The target is ribonuclease VapC from Acetobacteraceae.

Target sequence: MFDTNTVSDIISGIEMVLRRVETLNPATCRISAVTAGEIAYGLARRPDATRLHRLTAAVMERLEVLPWDQAAAARYGLLRADQERQGRSLGALDMMIAAHALATGATLFTNDKAFQGVPDLRLVDARAV

Starting binder sequence: SARENRRYMIRVYAELMALAAKLIAAGKGDDESDRRERRVLEGLYRFFETRYKALVKEEEEAEAQ

The predicted pose of the binder on its target:
Amino acid sequence: MFDTNTVSDIISGIEMVLRRVETLNPATCRISAVTAGEIAYGLARRPDATRLHRLTAAVMERLEVLPWDQAAAARYGLLRADQERQGRSLGALDMMIAAHALATGATLFTNDKAFQGVPDLRLVDARAV
Amino acid sequence: SARENRRYMIRVYAELMALAAKLIAAGKGDDESDRRERRVLEGLYRFFETRYKALVKEEEEAEAQ
């Protein structure tokens, strides 16, 4: 599962991230619907960049968007309570993405160190080869 | 397999290059928004082309072995 920053790096042509993606099984190129929503928000802020919207849509067609379902919601409740007990402050959307990765058993591809504090979450640095 | 993933990505980059080229050609505005968008599309086209050529070369070398 790619986090939002990793998808943004793919769309922006960050070479290290794209070279990592080139080695992956296409069936493992997945994102949370939360990430899809954040990408949609980024496009909505630039409504006149219609050609970039089309190119972004073409990239997004190659990613499986996983729905925010009841299993993700249940895991989010547990994660949020645990993070509050630890006094940690992972952003709400990032917490939803982390919970979604946990609920699906996915490895989260990210360069954001904030995810390292999430118990049992498998992480891969999206910029590491 | 890594070879299957490489072949898949070759096709993906070819499609993204073709789309980027089509979108670059479709722009006709002289305003700042159009020029900014064109510059981004041209940068992405060149990046996709670079990766496409590298992967095709790797595939050709693998087939020759």

All structures and outcomes described here are computed predictions, not measurements, and real binding may differ.

Trial 1 introduces Y13H/S33P into the starting binder, and predicted binding is reduced. Neither design has a reliable placement on the target, so contacts cannot explain the difference. Histidine offers a smaller, more polar ring than tyrosine in the binder's first helix, while proline may strain the second. The starting design remains the parent sequence, the one on which new mutations are made.

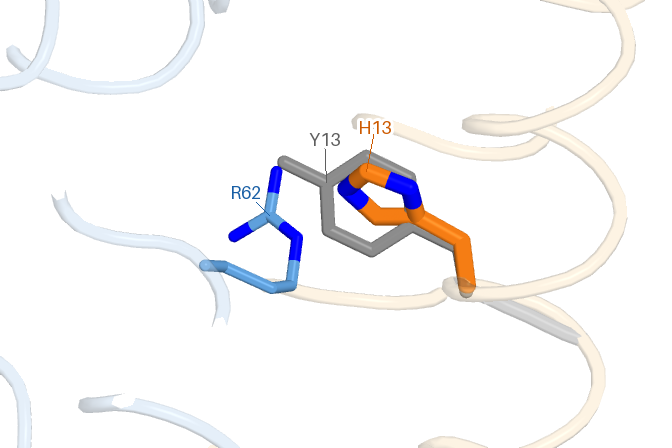
Y13H beside target R62, with the old side chain in gray, the new one in orange and the target in blue. Throughout, dashed lines are the polar contacts of just the one model drawn; the text follows the consensus of the predictions, so the two can differ.

Trial 2 makes L44P/R51V in the second helix, and the modelled interaction gets weaker. The binder's position is still uncertain. Proline lacks the amide hydrogen needed for helical hydrogen bonding, and valine suits a helix less well than arginine, so a less stable fold is one possible cause.

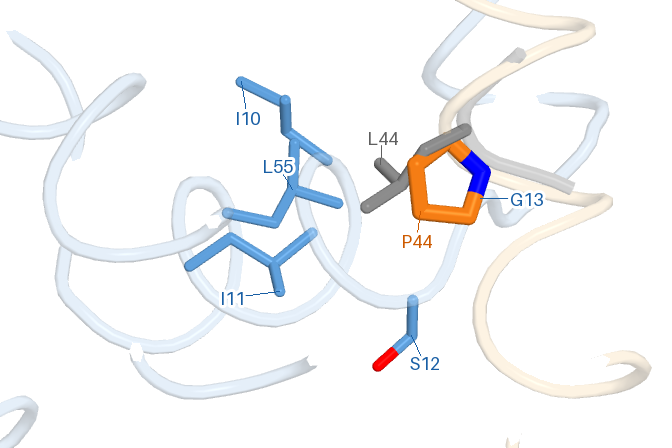
L44P with target I10, I11, S12, G13 and L55.

With E15R/L16P in trial 3, computed binding goes down. These neighbouring mutations reverse a charge and replace a hydrophobic side chain with proline in the middle of the first helix. A kink could result, although there is no dependable interface against which to check that idea.

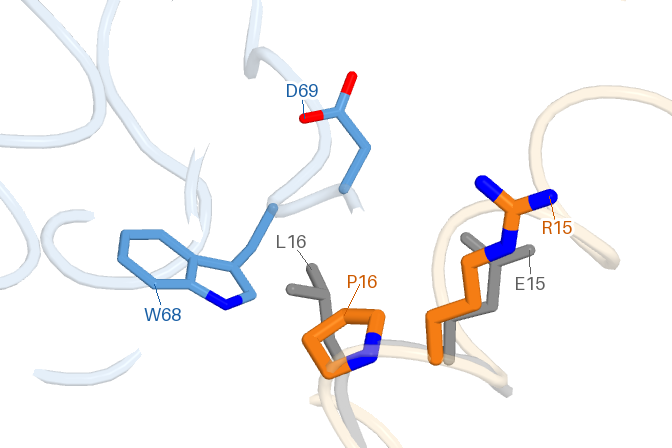
E15R and L16P with target W68 and D69.

Trial 4, L19Y/L44D, also reduces predicted binding. Each helix gives up a leucine, the first for a bulky aromatic ring and the second for a short carboxylate. Aspartate is costly to bury and may spoil a hydrophobic face, but the binder's placement remains unresolved.

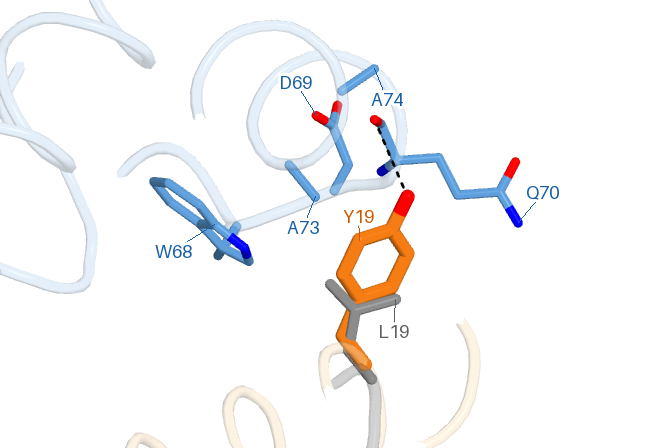
L19Y with target W68, D69, Q70, A73 and A74.

In trial 5, I24Y/S33R weakens the modelled interaction. Both side chains grow, adding a ring late in the first helix and a positive charge early in the second. No well-defined complex emerges, and the reason for the decline is unclear.

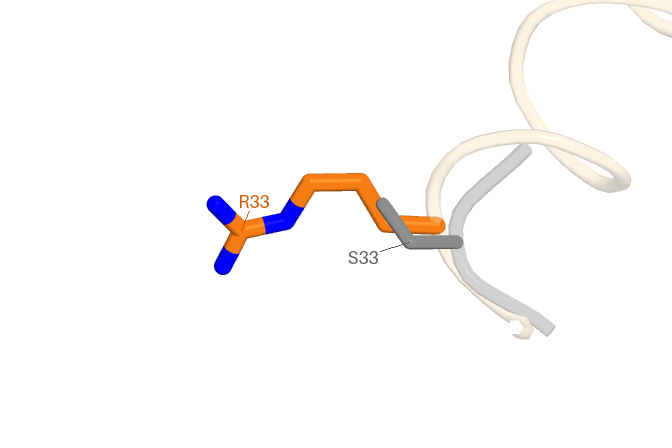
S33R, with no target residue close enough to be drawn.

Trial 6 combines N5H/Y13H/R51M, and computed binding goes down. The first helix acquires histidines, while the second exchanges a charged arginine for neutral methionine. Methionine keeps a long, flexible chain but cannot form salt bridges. Without trustworthy contacts, the effects of these mutations cannot be told apart.

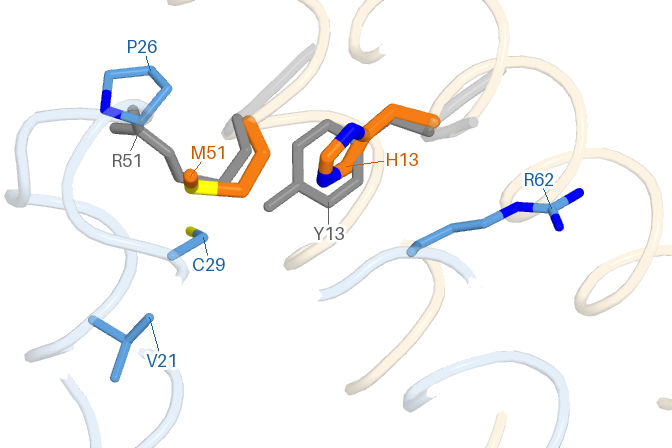
R51M and Y13H with target V21, P26, C29 and R62.

For S33H/E37W/L44N in trial 7, predicted binding is reduced. The second helix gains rings in place of a serine and a glutamate, and its leucine becomes a polar amide. The prediction again fails to settle on an interface that could explain the result, and the parent sequence is still the starting design.

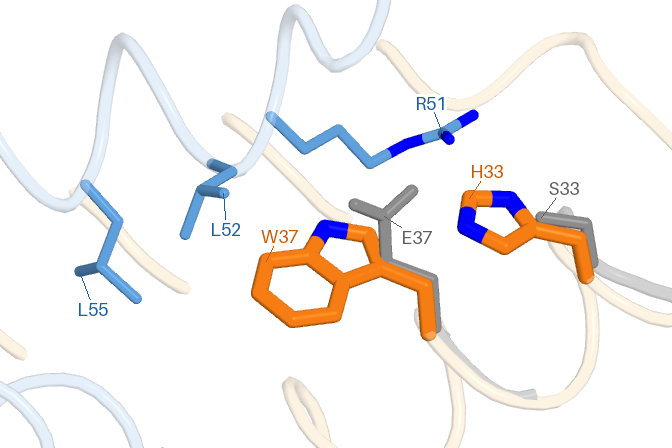
E37W and S33H with target R51, L52 and L55.

Trial 8 introduces V40A/T50I, and the modelled interaction gets much stronger. The binder now has a well-defined position, with both mutations facing target helices from its second helix. Binder A40 rests against target L52, and binder I50 lies against target L18, V21 and E22.

Isoleucine is branched like threonine but is larger and has no hydroxyl, which plausibly suits a patch of leucine, valine and the carbon stem of glutamate. Alanine favors a helix and may allow a closer approach to target L52 than valine does. Neither mutation is tested alone, so the gain belongs to the pair, and both enter the parent sequence.

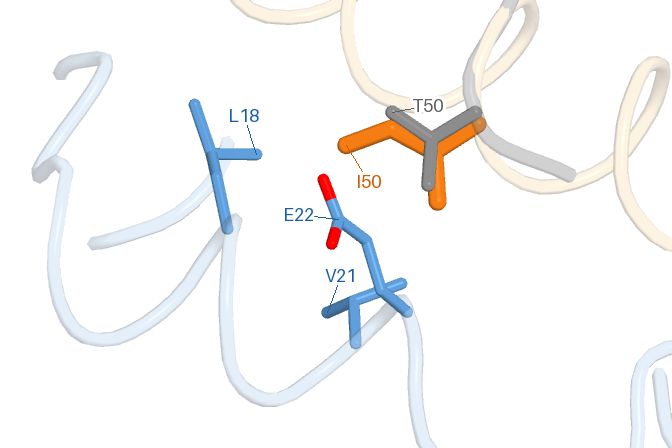
T50I with target L18, V21 and E22.

Trial 9 adds L23R/R36P/R51V to this parent sequence, and computed binding goes down sharply. Before mutation, binder L23 sits against target R51, R54 and L55, and its backbone hydrogen-bonds to target R51. At the other end of the interface, the binder's own R51 hydrogen-bonds to the backbone of target N25, P26 and T28.

The variant has no reliable placement. Arginine at binder position 23 probably faces repulsion from the target's arginines, and valine at 51 has no side-chain hydrogen-bond donor. Removing binder R36 could ease its repulsion with target R46, but proline may distort the helix in exchange.

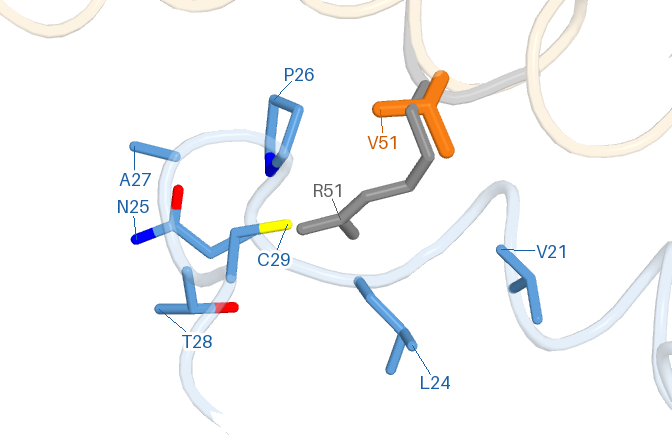
Binder R51V with target V21 and the stretch from L24 to C29.

L44H/R46I/R51Y, in trial 10, greatly reduces predicted binding. In the parent sequence, binder L44 contacts target I11 and L55, while binder R46 forms a salt bridge with target E15 and leans on target L18. After mutation the complex is no longer well defined. Histidine may be too polar for the hydrophobic contact, isoleucine cannot keep the salt bridge, and tyrosine is unlikely to reproduce the hydrogen bonds from binder R51 to the target backbone.

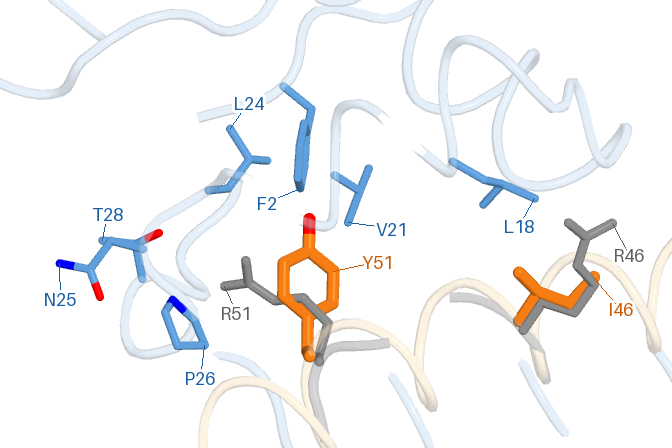
Binder R51Y and R46I with target residues including L18, V21, N25, P26 and T28.

Trial 11 makes N5I/E37S/L55F, and the modelled interaction gets much weaker. Binder N5 only grazes target A27, and binder L55 rests on target P26 and A27. Binder E37 is more deeply engaged, forming a salt bridge with target R51 and hydrogen bonds to the backbone of target T50, R51 and L52.

These target residues begin a helix, where exposed backbone amides welcome a negative charge. Serine is short and neutral, so losing this helix cap is a likely reason that the binder's position becomes uncertain, though the other mutations may contribute.

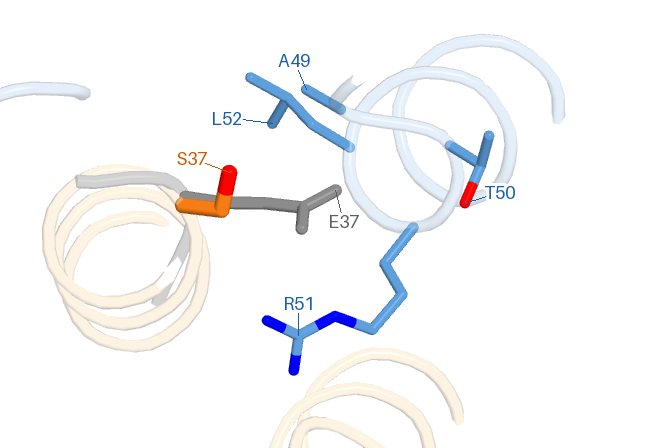
E37S with target A49, T50, R51 and L52.

With R51H/L55D in trial 12, computed binding falls steeply. Both original binder residues touch target P26, and the variant cannot be placed with confidence. Histidine lacks arginine's reach toward the backbone of target N25, P26 and T28, while aspartate puts a charge where leucine meets nonpolar target P26 and A27. Together they may loosen this end of the second helix.

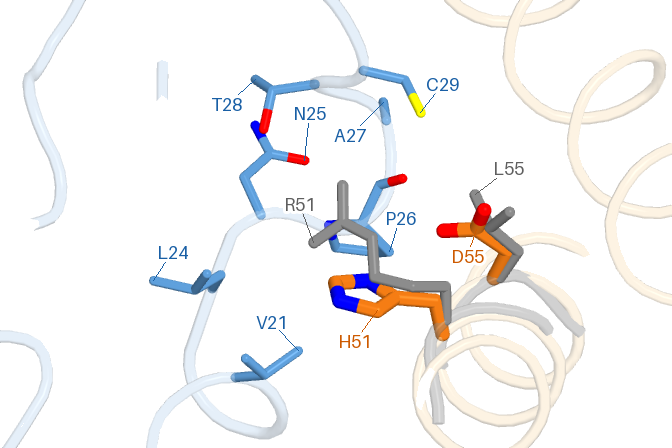
Binder R51H and L55D with target V21 and residues L24 to C29.

Trial 13 pairs I24E/R51I, and predicted binding is much reduced. Binder I24 makes only glancing contact with target R51, and any attraction a glutamate might add there is not enough to preserve a defined complex. Isoleucine at binder position 51 cannot supply arginine's side-chain hydrogen bonds. That loss fits the results with valine, tyrosine and histidine on this parent sequence, although each comes with other mutations.

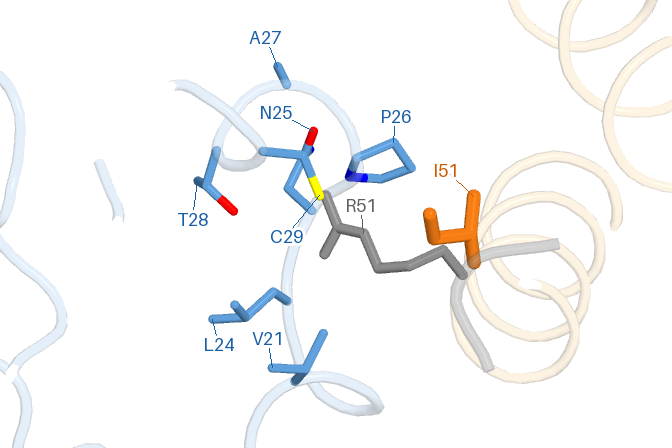
Binder R51I with target residues including N25, P26, A27 and T28.

In trial 14, G27W/I50L makes the modelled interaction far weaker. Binder G27 lies in the loop between the helices and just brushes target R51, while binder I50 meets target L18, V21 and E22. The variant has no settled position. Tryptophan may crowd the loop or exclude a turn that glycine allows, and leucine, though similarly hydrophobic, branches differently from isoleucine. Either change could be responsible.

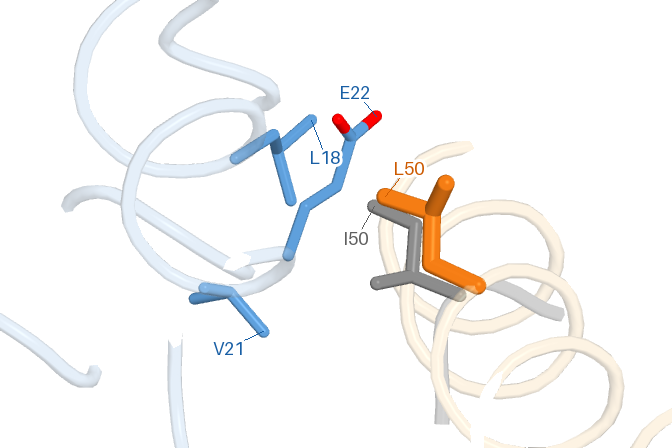
I50L with target L18, V21 and E22.

Trial 15 introduces A18S/K22E/F47K, and predicted binding is greatly improved. Binder F47 lies against target F2, I10 and V21, whereas the new K47 hydrogen-bonds to the backbone of target S12 and touches target G13. Lysine may suit this spot because carbonyls at the end of a helix are free to accept hydrogen bonds. Binder position 22 goes from no persistent contact to a light touch on target R54, where a negative charge is plausibly more welcome. Binder position 18 has no lasting contact as alanine or serine.

The whole binder also shifts. Its N5 gains a hydrogen bond to the backbone of target L24, its Y8 meets target P26, and its M9 meets target E22. Meanwhile, binder L16, A20 and L44 leave target R62, L55 and I11, respectively. Binder R51 now forms salt bridges with target E15 and E22. The gain may reflect this broad rearrangement and cannot be assigned to one mutation. All three join V40A/T50I in the parent sequence.

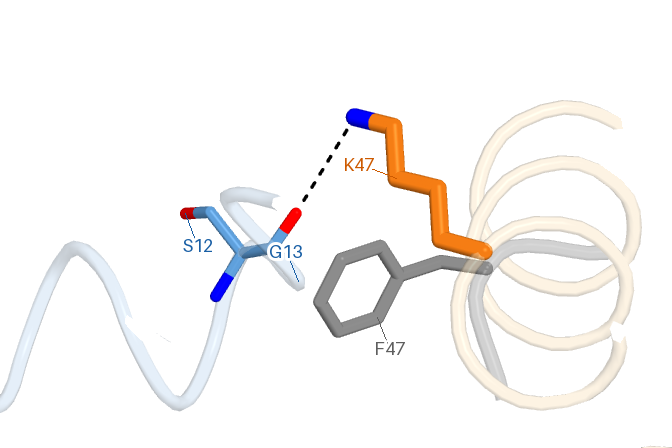
F47K with target S12 and G13.

Trial 16 applies L16K/L19F/D34E, and computed binding goes down by a large margin. In the parent sequence, binder L16 nestles against target A58 and V59, and binder L19 against target L55. Binder D34 holds target R51 through a salt bridge and a backbone hydrogen bond. The variant loses its defined placement. Lysine probably brings charge into a nonpolar contact, while phenylalanine and glutamate keep the original character but may be too large for the existing fit.

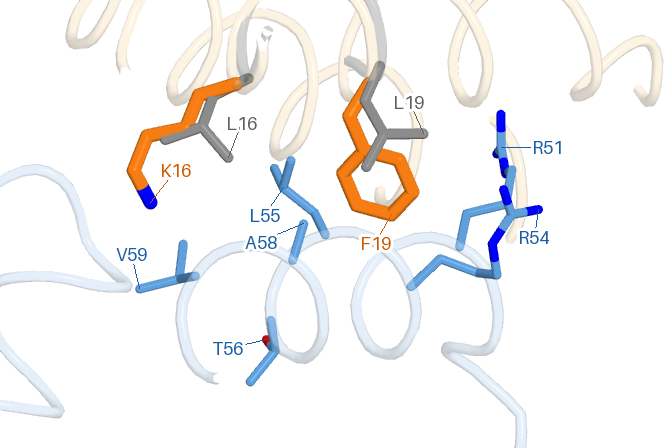
L16K and L19F with target R51, R54, L55, T56, A58 and V59.

With E37L/L44S in trial 17, the modelled interaction gets much weaker. Binder L37 still touches target R51, but glutamate's salt bridge and its hydrogen bonds to the backbone of target T50, R51 and L52 are gone. Binder S44 hydrogen-bonds to the backbone of target I11, in place of leucine's packing against target S12 and L55.

Nearby, binder A40 parts from target L52, and binder L41 from target L52 and L55. New contacts from binder Y13 to target L18 and from binder F48 to target G13 apparently do not compensate. The likely cost is the combined loss of the helix cap and the adjoining hydrophobic contacts, and neither mutation is kept.

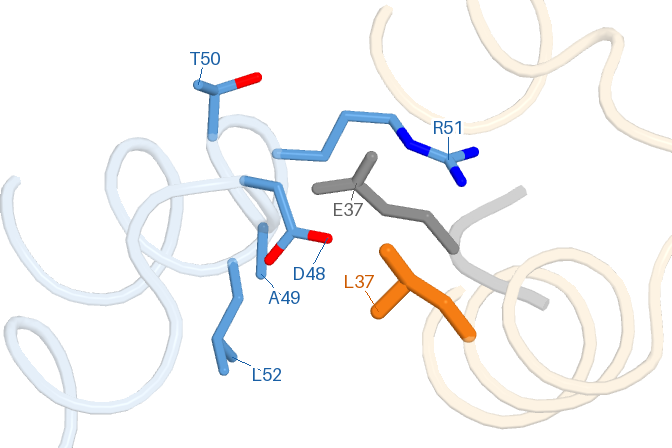
E37L with target D48, A49, T50, R51 and L52.

The best design overall comes from trial 15 and carries A18S/K22E/V40A/F47K/T50I, with predicted binding greatly improved over the start.

Final binder sequence: SARENRRYMIRVYAELMSLAAELIAAGKGDDESDRRERRALEGLYRKFEIRYKALVKEEEEAEAQ

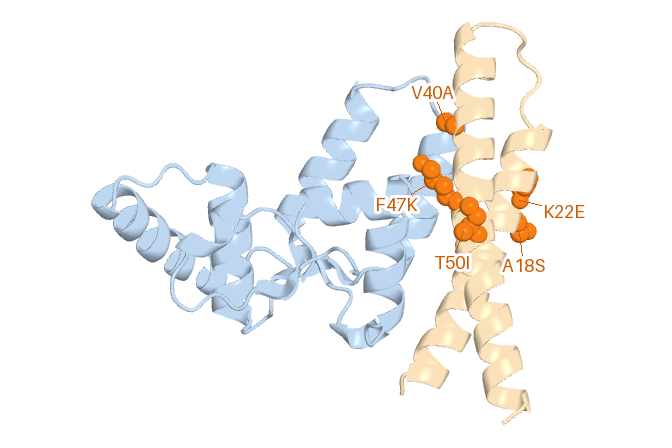
The whole final complex, with the target in pale blue, the binder in pale orange and the side chains that differ from the start as orange spheres.

The predictions favor a helical binder that combines aliphatic packing with well-placed charges. Binder L16, L19, L41 and L44, with a small alanine at 40, cover the hydrophobic surface of target L52, L55, A58 and V59, while binder L23 lies along target R51 and R54. Acidic side chains suit the surrounding arginines: binder E37 caps a target helix and joins binder D34 in pairing with target R51, and binder E15 pairs with target R62.

Farther along the second helix, the predictions favor long, basic side chains, with binder K47 reaching the backbone of target S12 and binder R51 meeting target E15 and E22, despite the nearby positive charge of target R19. Binder Y8, M9, Y13, F48 and L55 add packing across target L18, E22 and P26. Isoleucine at binder position 50 belongs to a favorable pair of mutations, although it is not among the final contacts.

Changes to avoid include prolines within the helices, polar or charged replacements for the interface leucines, and the loss of binder E37 or R51. Each accompanies weaker predicted binding, though always in combination with other mutations, so their individual costs remain inferences.